Scientist: The target is a tyrosine-type recombinase/integrase from the Acinetobacter calcoaceticus/baumannii complex.

Target sequence: PLPGMIDIETVNQILDQPMPEKPIDQQMWLRDKAMLELLYSSGLRLAELQGLTIKDIDFNRHLVRSTGKGNKTRIVPFGKKAKESLLNWLTVYNIWK

Starting minibinder: MTEEIVEYFEERGYTVEDVHPSPLGGVVVVIATDPDGEQRVYVVQFLPDEDPNLVRYRIYDATEDSDAPPIEGYIRLR

Computed backbone of the complex, before any changes:
């Protein structure tokens, strides 16, 4: 999982850098950027993010549903930058199945 | 080509809410509402064809993240 492999400061450094030139590095950069932007704008904890699926995300209303402690669900908003980063990542994610 | 993909979905009862082009080119993400009112997310890959007047496309249903093969088709440019 991403949190066990990359610490937060490493993710922040990636966020501040331009997109790399090699295609394989671009895919990782897009993934990491989307995760960081969503964490930052939504207030979700990393464990909550790991449990999300595309069905949990309402792109039109900028809302995400998460299941928190005690199996309680909550709906939290996310920002415009997070939406754009998620969509950028989705453009490359499905190709790798 | 975006207009043609929007028409593809609208002809099938979807309301297209957003079309997001890939920063790397050649792909768009389509956010649409299906006839039942549910959000669907599709990834559309555009591919060149031997005929320069055609563009091939493949549509993947990202909502379900399934192993099903993509829907394939063509767009005639002229």
């Amino acid at each position: 999982p991403l949190p066990g492999m990359i610490d937060i400061e490493t993710v922040n450094q990636i966020l501040d850098q331009p997109m790399p030139e090699k295609p394989i590095d671009q895919q990782m950069w897009l993934r990491d950027k989307a995760m960081l932007e969503l964490l930052y704008s939504s207030g979700l904890r990393l464990a909550e993010l790991q449990g999300l699926t595309i069905k949990d995300i309402d792109f039109n209303r900028h809302l995400v549903r998460s299941t928190g402690k005690g199996n309680k669900t909550r709906i939290v908003p996310f920002g415009k930058k997070a939406k754009e980063s998620l969509l950028n990542w989705l453009t490359v994610y499905n190709i790798w199945k | 080509m975006t207009e043609e993909i929007v028409e593809y979905f609208e002809e099938r009862g979807y309301t297209v809410e957003d079309v997001h082009p890939s920063p790397l080119g050649g792909v768009v993400v389509v956010i649409a509402t299906d006839p039942d009112g549910e959000q669907r997310v599709y990834v559309v890959q555009f591919l060149p064809d031997e005929d320069p007047n055609l563009v091939r496309y493949r549509i993947y249903d990202a909502t379900e993240d399934s192993d099903a093969p993509p829907i394939e088709g063509y767009i005639r440019l002229r």

All structures and binding changes here are computed predictions, not measurements. What does the binder swap V27->I do?

Colleague: V27 rests against target T91. With isoleucine, the modelled interface deteriorates, and no reliable pose emerges to explain why. The start remains the parent sequence.

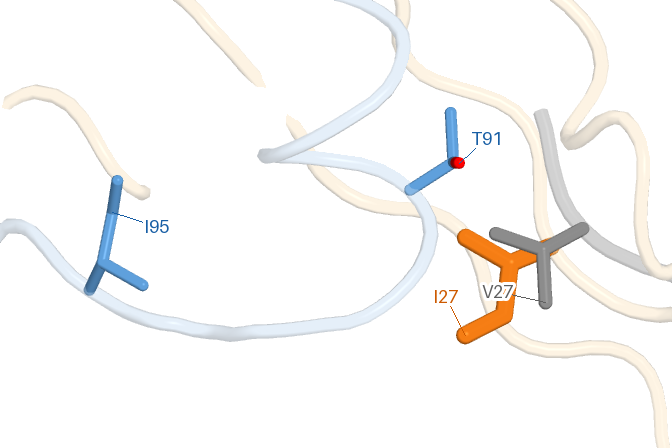
V27->I near target T91 and I95, with the old side chain gray, the new one orange and target residues blue. In every panel, a dashed line is a polar contact in that particular model; a bond that most other predictions lack is treated as absent in the text.

Scientist: And D65->M, in a loop that grazes target Y93, N94 and K97?

Colleague: That is expected to enhance affinity, so it enters the parent sequence. M65 lies against target Y93, and binder V27 gains target I95. Methionine probably suits the aromatic ring better than a charged carboxylate does.

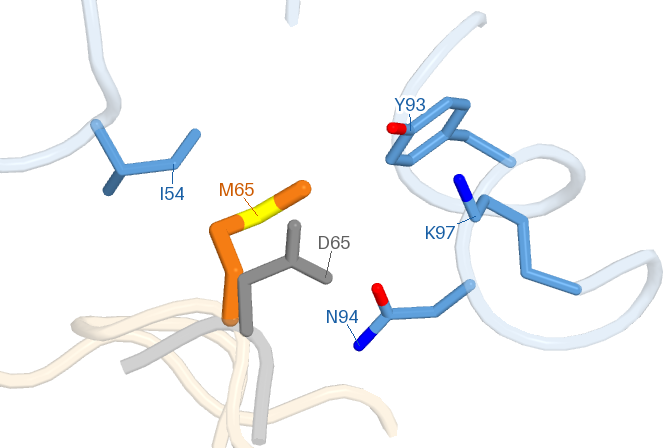
D65->M beside target I54, Y93, N94 and K97.

Scientist: What about S22->V with L24->K?

Colleague: In this loop, S22 hydrogen-bonds to target T91, and L24 touches target M19 and Q26. The variant is less likely to bind, by the model. V22 meets T91 without the bond, K24 finds no lasting partner, and binder H20 and P23 lose contacts. Either swap could be responsible.

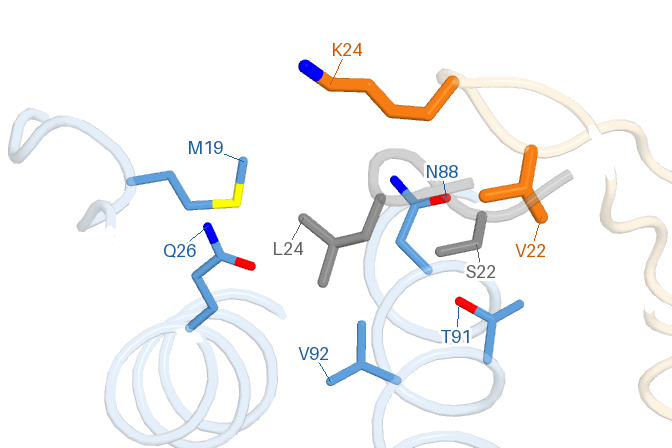
S22->V and L24->K with target M19, Q26 and T91.

Scientist: V43, on the third strand, touches target N94. How does V43->A fare?

Colleague: Predicted affinity is about unchanged, and the parent sequence stays. A43 has no regular contact, and binder V27 loses target I95, so these contacts seem dispensable here.

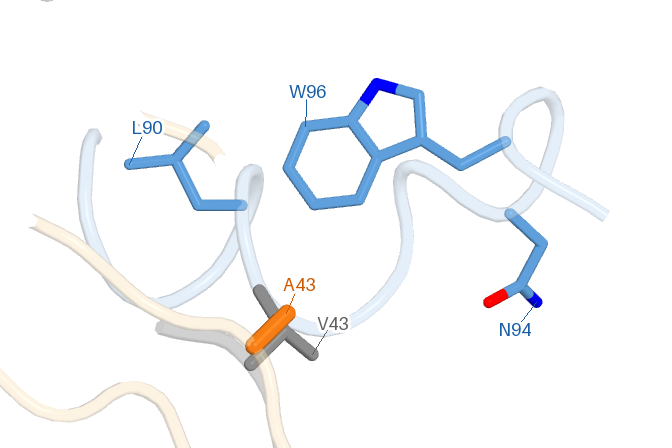
V43->A near target L90, N94 and W96.

Scientist: And A62->R, where the loop alanine only brushes target I54 and N94?

Colleague: The modelled interface holds about level, so the swap is not kept. R62 hydrogen-bonds to target N94, perhaps gaining only enough to pay for restraining a flexible side chain.

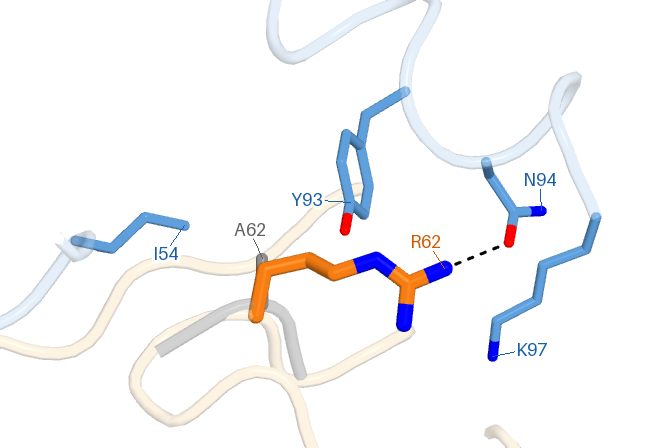
A62->R with target I54, Y93 and N94.

Scientist: What does S22->L do at the serine bonded to target T91?

Colleague: It is predicted to destabilize the complex greatly, and the binder cannot be placed with confidence. My inference is that this position prefers a small, polar residue.

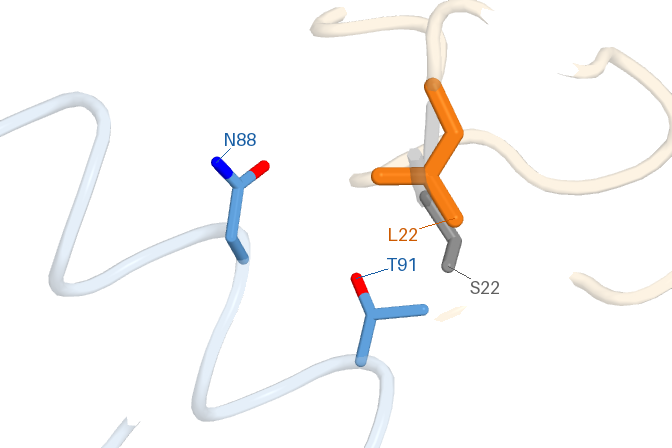
S22->L beside target N88 and T91.

Scientist: Q45, on the third strand, leans on target I95. What happens with Q45->A?

Colleague: The modelled interface deteriorates sharply. Alanine makes no sustained contact, and glutamine's length, polarity or both may be missed.

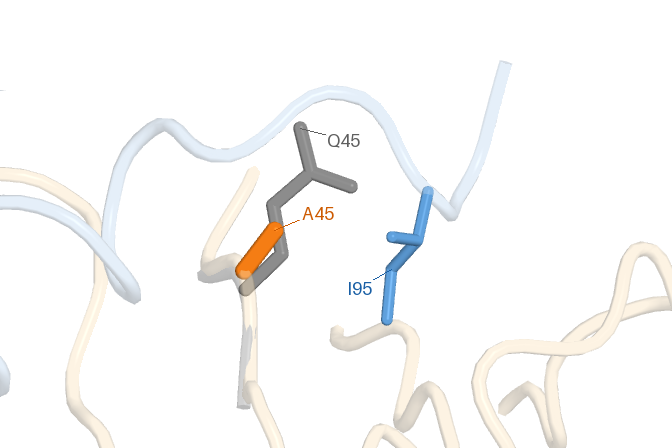
Q45->A near target I95.

Scientist: And Q45->E, at that same contact?

Colleague: This variant is about as likely to bind, by the model, and Q45 stays. Glutamate also loses target I95, as does binder V27. That suggests a polar side chain of this size matters more than the contact itself.

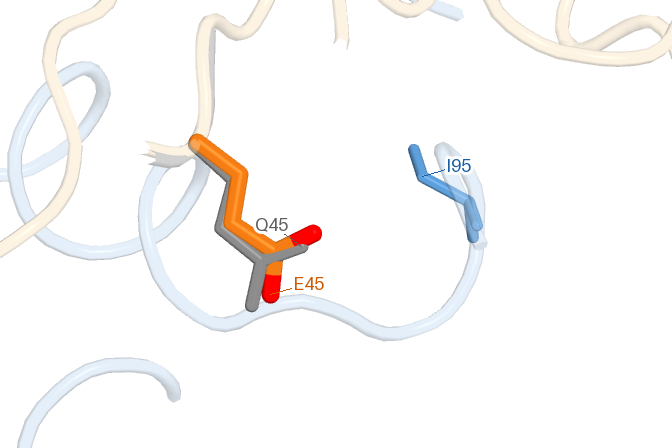
Q45->E near target I95.

Scientist: How about Q45->I, putting a hydrophobic residue by target I95?

Colleague: It is expected to reduce affinity severely. There is no trustworthy pose to inspect, though the result fits a preference for polarity.

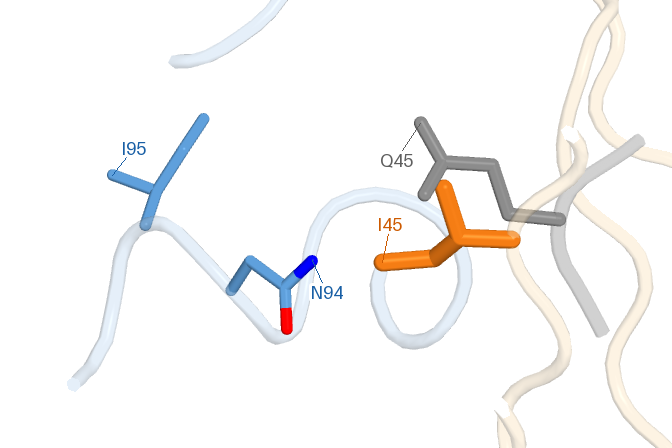
Q45->I with target N94 and I95.

Scientist: What comes of H20->Y on the first strand?

Colleague: H20 touches target E84, L87 and N88, hydrogen-bonding to N88. Tyrosine is predicted to destabilize the complex. It keeps L87 and the N88 bond but loses E84, while binder S22 loses its bond to target T91 and binder P23 leaves target M19. The larger ring may displace the adjoining loop.

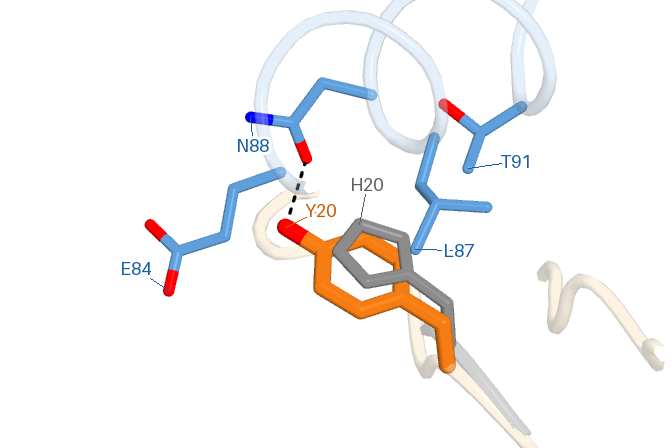
H20->Y among target E84, L87, N88 and T91.

Scientist: Suppose V43->A and A62->R come together, replacing the valine against target N94 and the alanine skimming target I54 and N94?

Colleague: The modelled interface improves, and both join the parent sequence. R62 now hydrogen-bonds to the backbone of target L90 and Y93 and lies along Y93. A43 only grazes target L90 and I95, while binder M65 gains target W89 and L90. Neither swap helps alone, so the smaller residue at 43 plausibly makes room for arginine to reach the backbone.

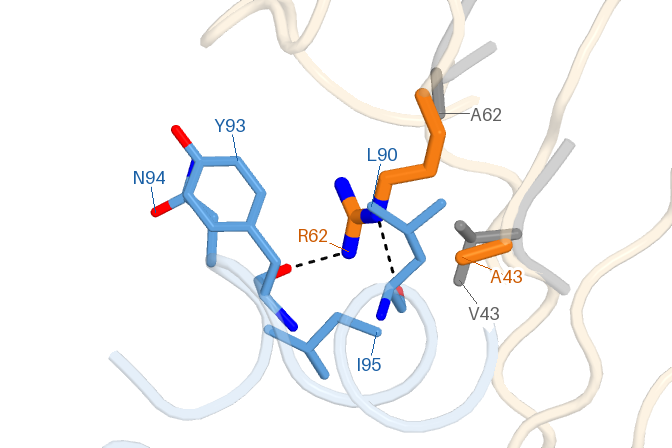
V43->A and A62->R with target L90, Y93, N94 and I95.

Scientist: Q45 now scarcely reaches target I95. What does Q45->M give?

Colleague: A variant less likely to bind, by the model. M45 contacts target I95 and W96, but binder M65 loses target L90. Added hydrophobic contact apparently cannot replace the polar group.

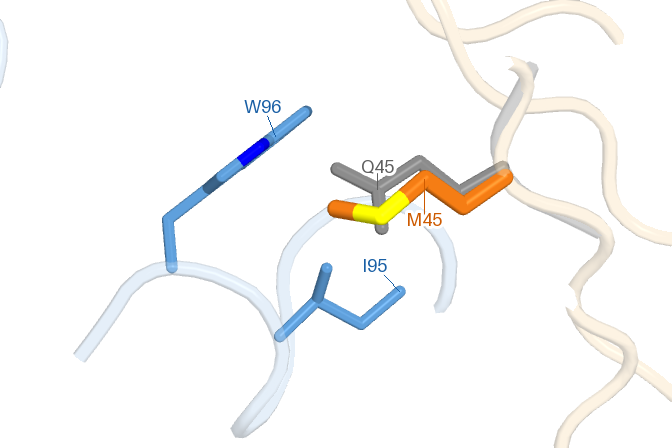
Q45->M beside target I95 and W96.

Scientist: And Q45->W, from the same light contact?

Colleague: That is predicted to destabilize the complex strongly. W45 meets target I95, while binder V27 loses it. The bulky, largely nonpolar ring may crowd its neighbor.

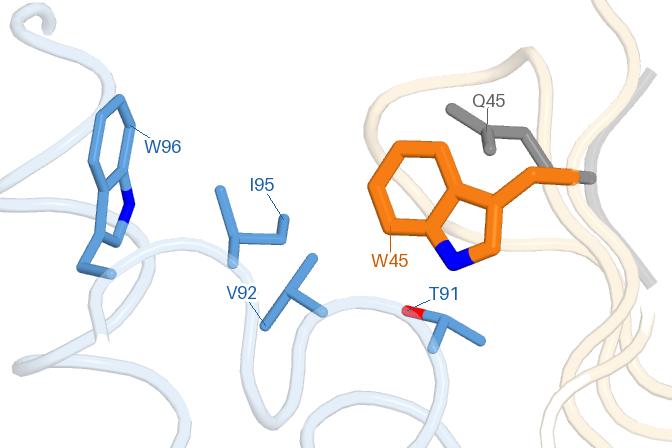
Q45->W near target T91, V92, I95 and W96.

Scientist: What about I31->F together with E64->I?

Colleague: I31, on the second strand, sits against target F59 and L87, and loop residue E64 forms a salt bridge with target K55. The pair is expected to reduce affinity greatly. F31 keeps both partners, but I64 has none. Also lost are binder D18's salt bridge to target K83, binder E17's contact with target N60 and binder Q39's bond to target I57. Lost charge pairing or a ring wedging the surfaces apart could each contribute.

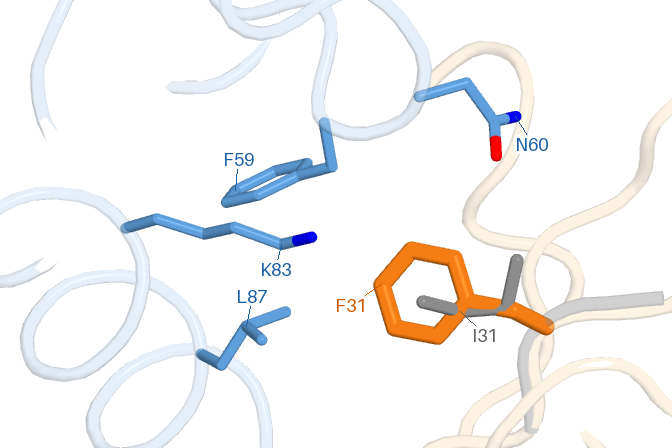
I31->F with target F59, N60, K83 and L87, the old binder laid onto the new pose.

Scientist: And P21->F with A43->M? P21 lightly touches target N88 and T91, as A43 does target L90 and I95.

Colleague: The modelled interface deteriorates badly. Both new side chains make only glancing contact. Binder R62 loses its bond to target L90, and binder V27 and Y60 lose target I95. Refilling position 43 may obstruct the arginine, though removing the proline could also reshape the backbone.

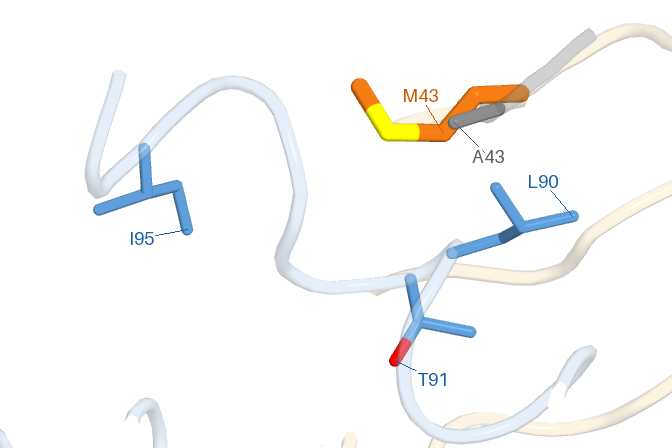
A43->M near target L90, T91 and I95.

Scientist: Q39, on the third strand, hydrogen-bonds to the backbone of target I57 and F59. How does Q39->W do?

Colleague: By the model, it is far less likely to bind. W39 lies over target I57, D58 and F59 without those bonds, and binder E17 loses target N60. This stretch of backbone probably needs an amide that can both donate and accept hydrogen bonds.

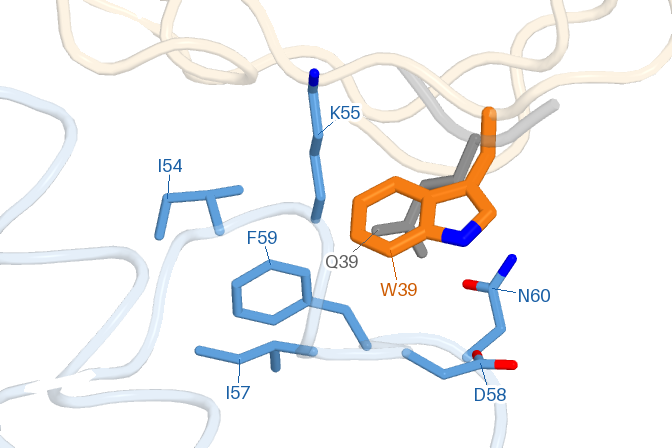
Q39->W beside target I57, D58, F59 and N60.

Scientist: What happens with I5->L and R62->A?

Colleague: I5, in the helix, has no persistent target contact, whereas R62 bonds to the backbone of target L90 and Y93. Together the swaps are expected to reduce affinity. L5 still has no partner, A62 merely brushes target I54 and N94, and binder M65 loses target W89 and L90. The missing arginine is the likelier cause, but this variant does not isolate it.

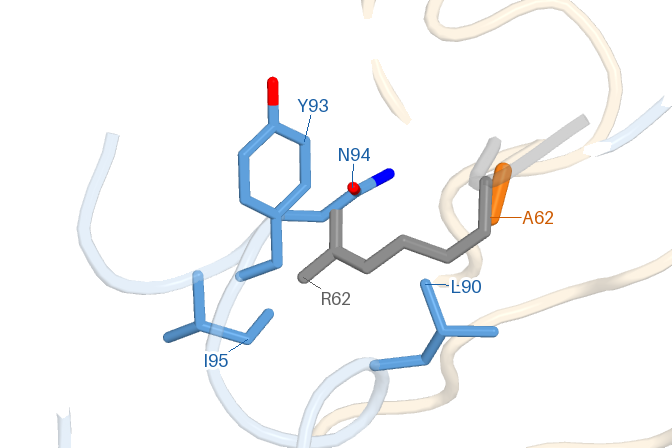
R62->A with target L90, Y93 and N94.

Scientist: And L24->W, at the loop leucine that starts out against target M19 and Q26?

Colleague: It is predicted to stabilize the complex and is carried into the parent sequence. W24 nestles among target L30, N88, V92 and W96. Covering this mostly hydrophobic patch seems to outweigh losing binder S22's bond to target T91 and binder V27's contact with target I95.

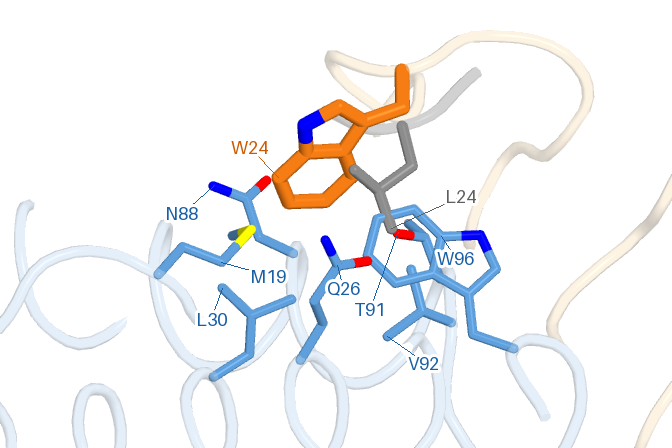
L24->W with target M19, Q26, L30, N88, V92 and W96.

Scientist: What about V29->P with R62->Q?

Colleague: V29, on the second strand, touches target L90 and T91, and R62 holds the backbone of target L90 and Y93. The modelled interface deteriorates. P29 touches target L87 and T91. Q62 keeps the L90 bond but trades the Y93 bond for one to target N94, and binder H20 loses its bond to target N88. Proline may distort the strand, or glutamine may be a poorer backbone partner, and the two cannot be separated here.

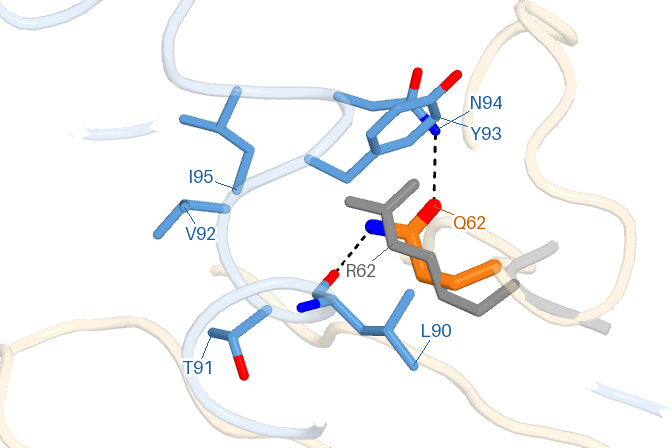
R62->Q near target L90, Y93 and N94.

Scientist: Which design comes out best overall?

Colleague: The one carrying L24->W, V43->A, A62->R and D65->M. By the model, it is far more likely to bind than the start, and its interface is confidently predicted.

Final sequence: MTEEIVEYFEERGYTVEDVHPSPWGGVVVVIATDPDGEQRVYAVQFLPDEDPNLVRYRIYDRTEMSDAPPIEGYIRLR

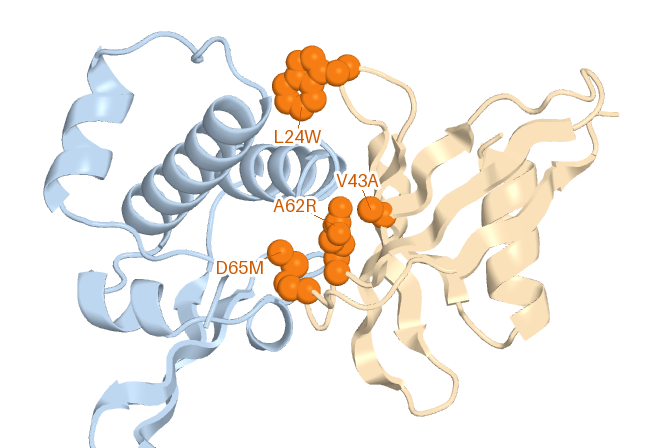
The final complex, with the target pale blue, the binder pale orange and the changed side chains W24, A43, R62 and M65 as orange spheres.

Scientist: So what does this target want from a binder?

Colleague: The predictions favor a sheet of modest hydrophobic residues, binder V27, V29, I31 and V41, across target I54, F59, L87, L90 and T91. Larger side chains belong in the loops: tryptophan at 24 against target L30, V92 and W96, and methionine at 65 against target I54, W89, L90 and Y93. Arginine at 62 is favored for the target backbone at L90 and Y93, provided alanine accompanies it at 43.

They also favor keeping the polar contacts: binder Q39 to the backbone of target I57 and F59, binder H20 to target N88, and the salt bridges from binder D18 and E64 to target K83 and K55. Binder position 22 does best as serine, and 45 as glutamine or glutamate. They argue against nonpolar residues at those two positions, extra bulk on the sheet, and trading backbone hydrogen bonds for more surface contact.